# Nanobody substitutions at the interface with RecX

The target was the regulatory protein RecX from Pasteurellaceae.

Target sequence: MTNYTAINYLLYLLSKRDYSEQDLRRKLVQKEYSQEEIEQAIERAQANNWQSDERYCAGFIRYRSQQGIGPRRLKQELKLKGIKDWLINQELENAEIDWFILAEQVFEKKRPQVWDIKAKQKMWRFMLSRGFYNDHFSHLMDIDYNDTEYE

Starting nanobody (VHH), numbered sequentially rather than by an antibody scheme: QVQLQESGGGLVQAGGSLRLSCTTSGFTGITILYSWFRQAPGEEREFVGAIWYRDSSTDYADSVKGRFTISRDNAKNTFYLQMNSLKTEDTAVYYCAKLERVIPGGVPRLKFYWGQGTQVTVSS

Structure prediction before any mutation:
């Protein structure tokens, strides 16, 4: 399994998808490459633009938002991947995602049959756990019980 | 369209030699390297070695260093795996591969292209 040289293993990984620099380092450490081998492989991949945290971040945002993940959780997950705050903010802006529309889509997929106080509390926690800010979905929580007659 | 075709596999006694060839055609991007992999029954495909396109430098798995040599002939669009001092544990299906850098839709990525494989059997 670890028959690869560090650079060839890194190229194999990158042929499957983009990775953050931090994730690549973790994979190479897991395979027990020396620190010098890891640094040389990463440096070469970045010099050739085979690895890019900017490209990874943009793709991550697009992929995770399509799974119904909101911006607060996206920031948390990208920070864990080692992406700098300024780059996260830049790529969230560049994505041009309407978080209000996405929040509504996620809300409607999870809408319960019974809309009582307990259901509202559960939905509030769910939407926060998906990474939406209260402002993105609070207007959906106030819908009158009679709104179904207008749908 | 990228195509790779291996040839030269077969049955050989331990201690013997074989030379595999991989003929390539087509491209979708810039060639980075050519490589050989192998897969024994019940095992995952493993790296054997690579030859870098720009400078023809080579990398090898530790298990084959000193016994296997990769070379190429750009005029024939072919690269080779010379296998010497063969051992029974070298028995596997050998695959050739090409790694390209491609830019589909303006986003750079790396892509491996694979041959169909050729059987090498080393008998004791």
């Amino acid at each position: 399994m670890t028959n690869y040289t560090a650079i060839n293993y890194l190229l194999y990984l990158l042929s499957k998808r983009d990775y953050s620099e931090q994730d690549l380092r973790r994979k190479l450490v897991q395979k027990e490459y020396s620190q010098e081998e890891i640094e040389q492989a990463i440096e070469r991949a970045q010099a050739n633009n085979w690895q890019s945290d900017e490209r990874y971040c943009a793709g991550f945002i697009r992929y995770r938002s399509q799974q119904g993940i909101g911006p607060r959780r996206l920031k948390q997950e990208l920070k864990l991947k080692g992406i700098k705050d300024w780059l996260i903010n830049q790529e969230l802006e560049n994505a041009e995602i309407d978080w209000f529309i996405l929040a509504e889509q996620v809300f409607e997929k999870k809408r319960p049959q019974v809309w009582d106080i307990k259901a509202k509390q559960k939905m509030w926690r769910f939407m926060l756990s998906r990474g939406f800010y209260n402002d993105h979905f609070s207007h959906l929580m106030d819908i009158d019980y009679n709104d179904t007659e207008y749908e | 369209q990228v195509q790779l075709q291996e040839s030269g596999g077969g049955l050989v006694q331990a201690g013997g030699s074989l030379r595999l060839s991989c003929t390539t055609s087509g491209f979708t991007g810039i060639t980075i390297l050519y490589s050989w992999f192998r897969q024994a029954p019940g095992e995952e495909r493993e790296f054997v070695g690579a030859i870098w396109y720009r400078d023809s430098s080579t990398d090898y798995a530790d298990s084959v260093k000193g016994r296997f040599t990769i070379s190429r002939d750009n005029a024939k669009n072919t690269f080779y795996l010379q296998m010497n001092s063969l051992k029974t544990e070298d028995t596997a299906v050998y695959y050739c591969a090409k790694l390209e850098r491609v830019i589909p839709g303006g986003v750079p990525r790396l892509k491996f292209y694979w041959g169909q494989g050729t059987q090498v059997t080393v008998s004791s």

All structures and outcomes were computed, with each verdict resting on a predicted interface rather than an experiment.

## CDR3 and the target helix around Leu11

The first candidate, with valine in place of Leu110 in the binder's CDR3, was predicted to be severely damaging relative to the starting design, which served as the reference. Leu110 had rested against target Leu11, Leu14, Ser15 and Trp50, a largely hydrophobic patch. With valine, the nanobody could not be placed reliably. The shorter side chain may have been unable to span the patch.

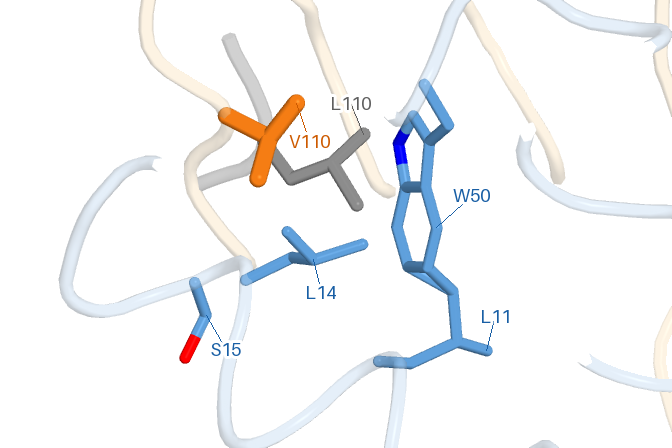
Valine in place of binder Leu110, with the old side chain in gray, the new one in orange, and target Leu11, Leu14, Ser15 and Trp50 in blue. Each close-up shows one of several predicted models, with close polar atoms joined by dashes; some don't hold up in repeat predictions, and the text doesn't count them.

Tyrosine in place of Leu99, also in CDR3, was predicted to be highly damaging. The leucine had made a nonpolar contact with target Leu11, whereas the variant gave no dependable model of the complex. A bulky ring with a polar tip was probably a poor match for this leucine-to-leucine packing.

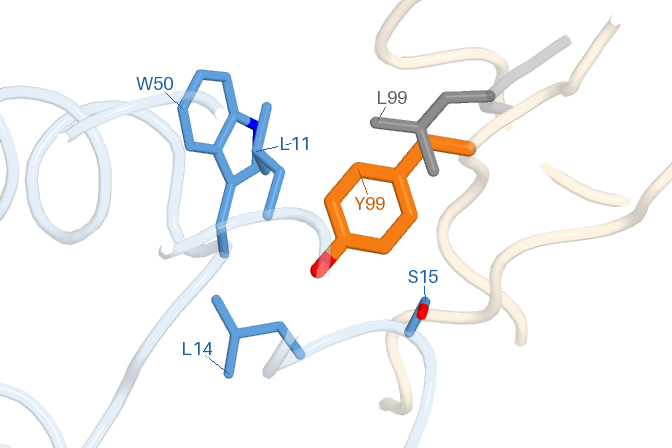
Tyrosine in place of binder Leu99, shown with target Leu11, Leu14, Ser15 and Trp50.

For leucine in place of CDR3 Phe112, the predicted effect was strongly damaging. The phenyl ring had lain against target Tyr12 and Ser15, and without it the binder's position became uncertain. Because leucine is also hydrophobic, the result suggested that the ring's size or flat shape mattered.

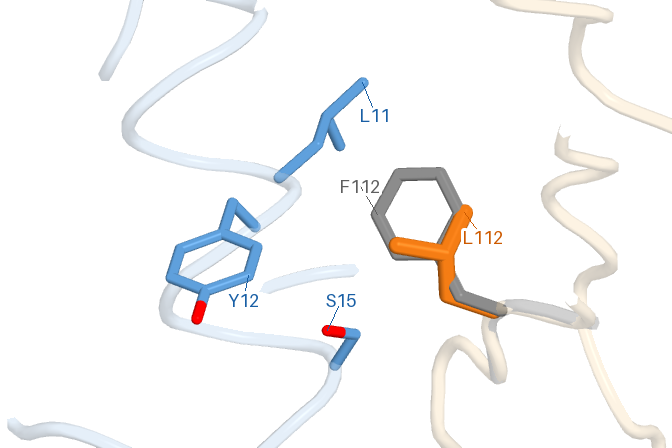
Leucine in place of binder Phe112, overlaid on the reference pose beside target Leu11, Tyr12 and Ser15.

## Polar positions in CDR2 and CDR1

Placing leucine at CDR2 Asp59 was predicted to be very damaging. The aspartate had touched target Thr5 and formed a hydrogen bond with target Asn8. The variant had no well-defined docking arrangement, plausibly because a hydrocarbon side chain cannot make that bond.

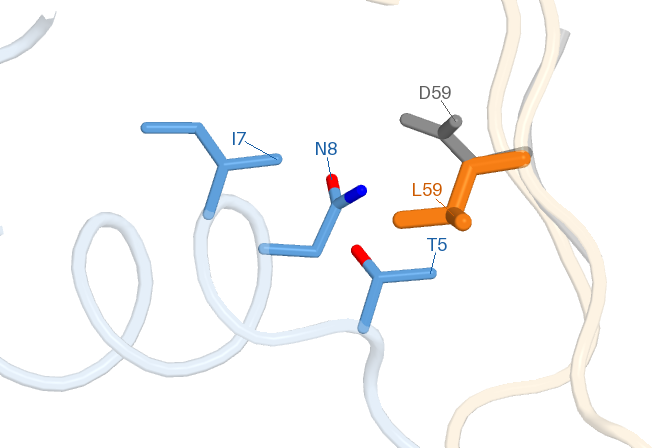
Leucine in place of binder Asp59, superimposed on the reference pose with target Thr5, Ile7 and Asn8.

Alanine in place of Thr28 in CDR1 was predicted to be advantageous, and this candidate became the reference. Neither threonine nor alanine touched the target consistently, so the contacts did not explain the gain.

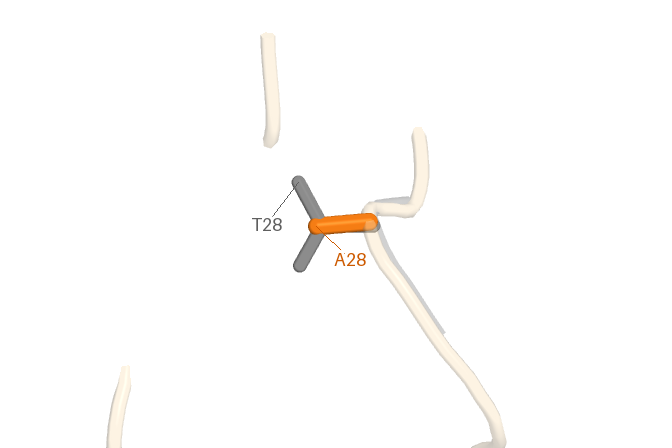
Alanine in place of binder Thr28, with no target residue near enough to be drawn.

## CDR3 positions 99, 110 and 112

On the Ala28 background, methionine in place of binder Leu110 was predicted to be severely damaging. Leucine's packing against target Leu11, Leu14, Ser15 and Trp50 gave way to an unreliable model. Methionine is nonpolar and long enough, but its flexible, unbranched chain may have fitted the patch less well.

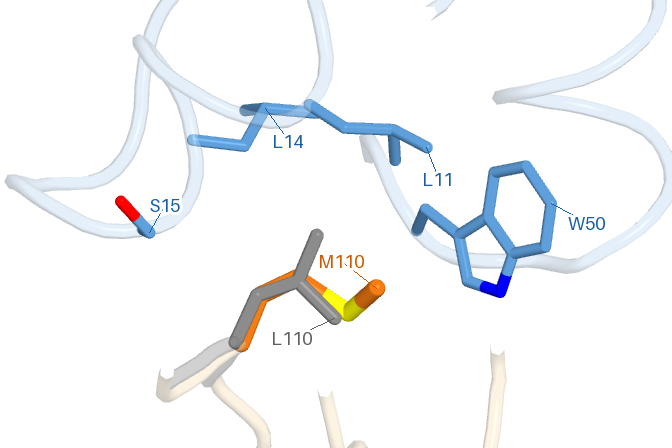
Methionine in place of binder Leu110, shown with target Leu11, Leu14, Ser15 and Trp50.

The next candidate carried threonine in place of binder Leu99, a substitution predicted to be strongly damaging. Leucine had met target Leu11, while the threonine variant could not be positioned with confidence. Since both a larger and a smaller hydroxyl-bearing residue fared badly, the site appeared to favor a nonpolar side chain of about leucine's size.

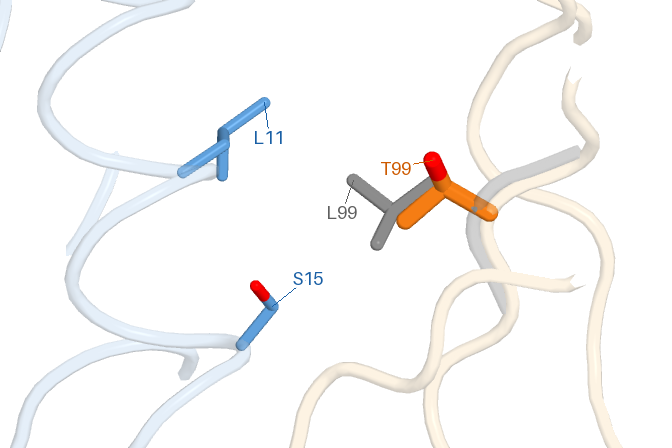
Threonine in place of binder Leu99, overlaid on the reference pose near target Leu11 and Ser15.

Tyrosine in place of binder Phe112 was predicted to be advantageous and joined Ala28 in the reference. Phenylalanine had contacted target Tyr12 and Ser15, and in this model tyrosine retained only the Ser15 contact, so the contacts alone did not account for the improvement. Unlike leucine, tyrosine preserved the aromatic ring, and its hydroxyl may have suited the partly polar surroundings, although no new hydrogen bond was seen.

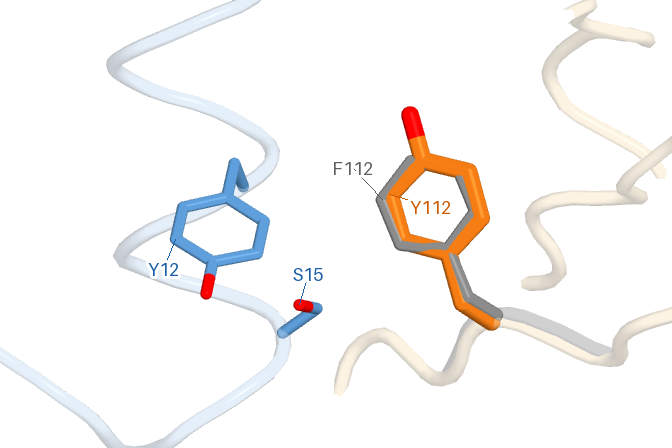
Tyrosine in place of binder Phe112, beside target Tyr12 and Ser15.

Isoleucine in place of binder Leu110 was predicted to be tolerated, with essentially no change from the reference. It kept leucine's contacts with target Leu11, Leu14, Ser15 and Trp50, and framework Phe37 of the binder gained a contact with target Tyr12. A branched hydrocarbon of the same volume seemed able to fill the patch. With no clear benefit, the substitution was not carried forward.

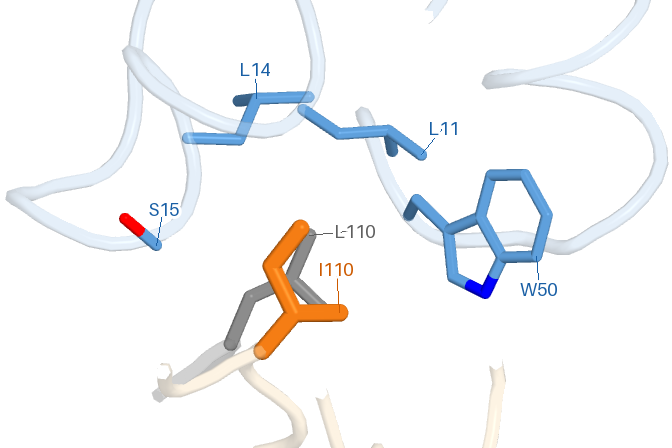
Isoleucine in place of binder Leu110, shown with target Leu11, Leu14, Ser15 and Trp50.

## The surface around target Trp50

With glutamate in place of CDR2 Trp52, the predicted outcome was highly damaging. The tryptophan had covered target Ile7, Leu11, Arg44 and Trp50. Glutamate instead formed a salt bridge with Arg44, while binder Asp59 gained a hydrogen bond to target Thr5. These polar interactions apparently could not make up for the broad packing of the indole ring.

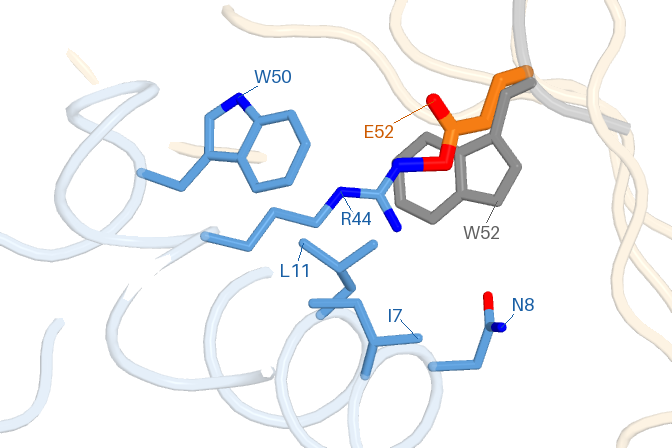
Glutamate in place of binder Trp52, shown with target Ile7, Asn8, Leu11, Arg44 and Trp50.

Arginine in place of Ile32 in CDR1 was predicted to be very damaging. Isoleucine had leaned on target Trp50, and the variant yielded no trustworthy arrangement of the two proteins. A long, charged side chain was probably hard to accommodate where a compact nonpolar one had met the ring.

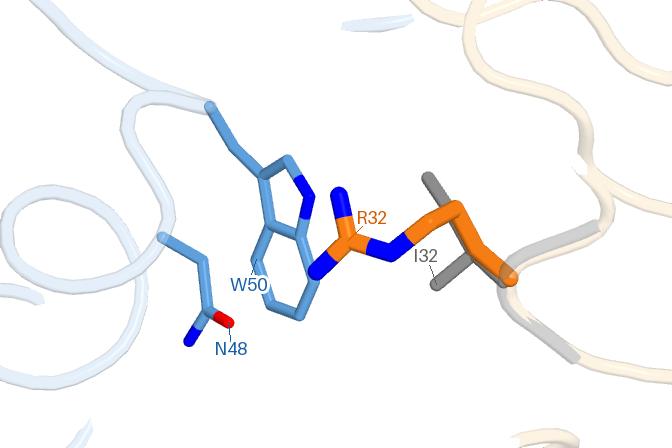
Arginine in place of binder Ile32, superimposed on the reference pose near target Asn48 and Trp50.

Threonine in place of CDR3 Leu110 was predicted to be severely damaging. It still reached target Trp50 but lost Leu11, Leu14 and Ser15, and the neighboring binder Arg109 lost its hydrogen bond to the backbone of target Ser15. As with valine, a short side chain seemed insufficient to hold this part of the loop against the helix.

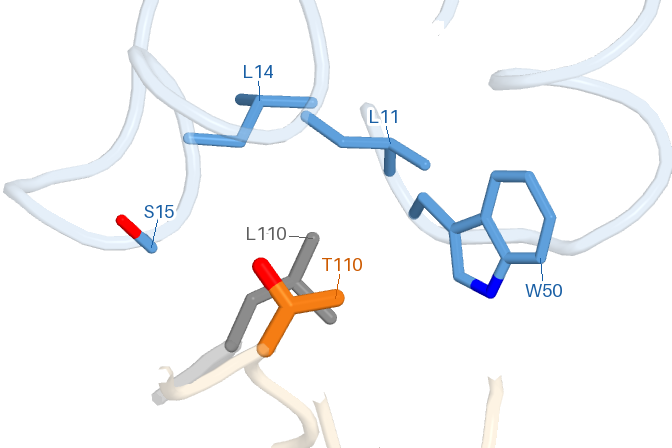
Threonine in place of binder Leu110, shown with target Leu11, Leu14, Ser15 and Trp50.

Another candidate had arginine in place of binder Trp52, and the change was predicted to be strongly damaging. Tryptophan's contacts with target Ile7, Leu11, Arg44 and Trp50 had no reliable counterpart, as the complex was poorly defined. Losing the ring was the likely cause shared with glutamate, and repulsion from Arg44 may have added to it.

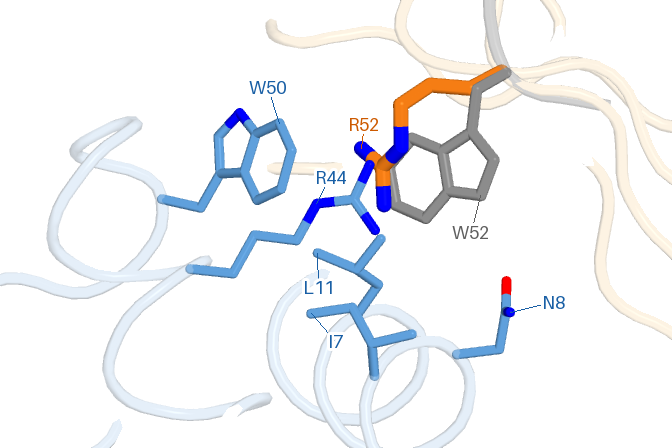
Arginine in place of binder Trp52, overlaid on the reference pose with target Ile7, Asn8, Leu11, Arg44 and Trp50.

## Charged positions in CDR2 and CDR3

For serine in place of binder Asp59, the predicted effect was highly damaging. Aspartate had sat against target Thr5 and hydrogen-bonded to Asn8, whereas serine left the binder's placement in doubt. Together with the leucine result, this suggested that polarity alone was not enough and that the carboxylate's reach, geometry or charge mattered.

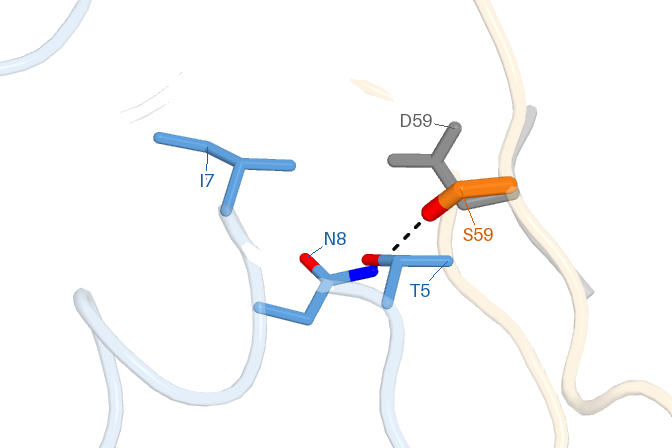
Serine in place of binder Asp59, beside target Thr5, Ile7 and Asn8.

Glutamine in place of Arg101 in CDR3 was predicted to be advantageous and was taken into the reference. The arginine had held a positive charge close to target Arg55. Glutamine, which is neutral, formed a hydrogen bond with the backbone of target Asn49. Relief of repulsion, the new bond or both could have produced the gain.

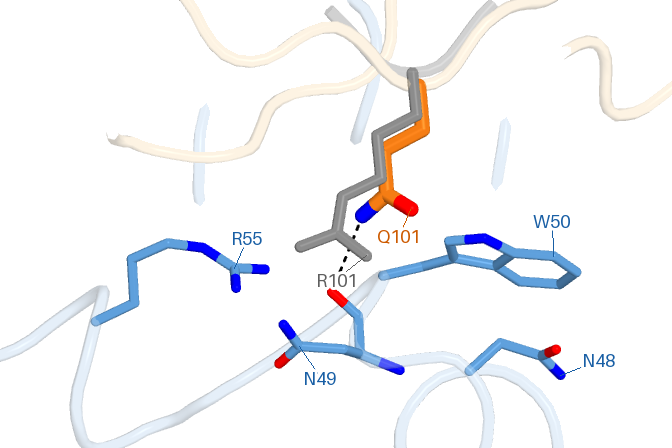
Glutamine in place of binder Arg101, shown with target Asn48, Asn49, Trp50 and Arg55.

## The interface as a whole

The best design combined alanine in place of Thr28, glutamine in place of Arg101 and tyrosine in place of Phe112. It was predicted to be far better than the starting nanobody, and its interface was modelled with confidence. In this complex, binder Tyr112 contacted target Tyr12 as well as Ser15.

Best design: QVQLQESGGGLVQAGGSLRLSCTTSGFAGITILYSWFRQAPGEEREFVGAIWYRDSSTDYADSVKGRFTISRDNAKNTFYLQMNSLKTEDTAVYYCAKLEQVIPGGVPRLKYYWGQGTQVTVSS

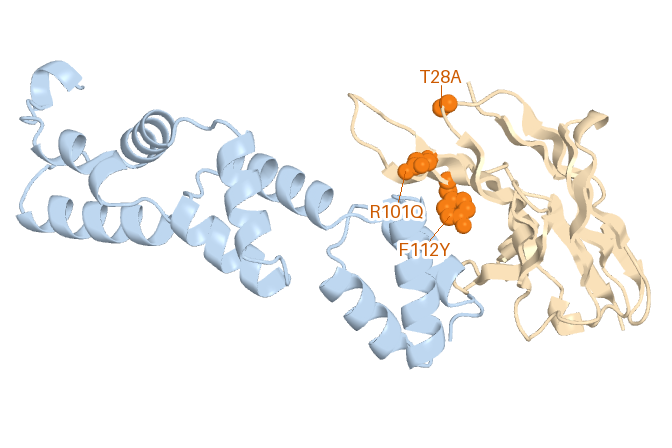
The whole complex, with RecX in pale blue, the nanobody in pale orange, and the side chains that differ from the start as orange spheres.

The predictions favored a binder that covered the hydrophobic surface around target Leu11 and Trp50 with closely fitting side chains. That meant the broad ring of tryptophan at binder position 52, aliphatic residues such as Ile32 and Leu99, and leucine or isoleucine at position 110. Position 112 favored an aromatic ring, with tyrosine ahead of phenylalanine.

Around this core, the preferred polar residues were binder Asp59, bonded to target Asn8, and a neutral hydrogen-bonding side chain at position 101, near target Asn49 and Arg55. Alanine was preferred to threonine at position 28 for reasons the contacts did not reveal. Binder framework residues Phe37, Glu46, Phe47, Ala61 and Ser63 engaged the target around Asn3 and Tyr4, while CDR3 Val107 and Pro108 met target Arg55 and binder Arg109 bonded to the Ser15 backbone. None of these supporting positions was varied.

The predictions argued against shortening position 110 or giving it methionine, putting tyrosine or threonine at 99, removing the ring at 112, and exchanging the carboxylate at 59 for leucine or serine. They also disfavored a positive charge at 101 and charged replacements for the nonpolar packing at 32 or 52, even where a salt bridge formed.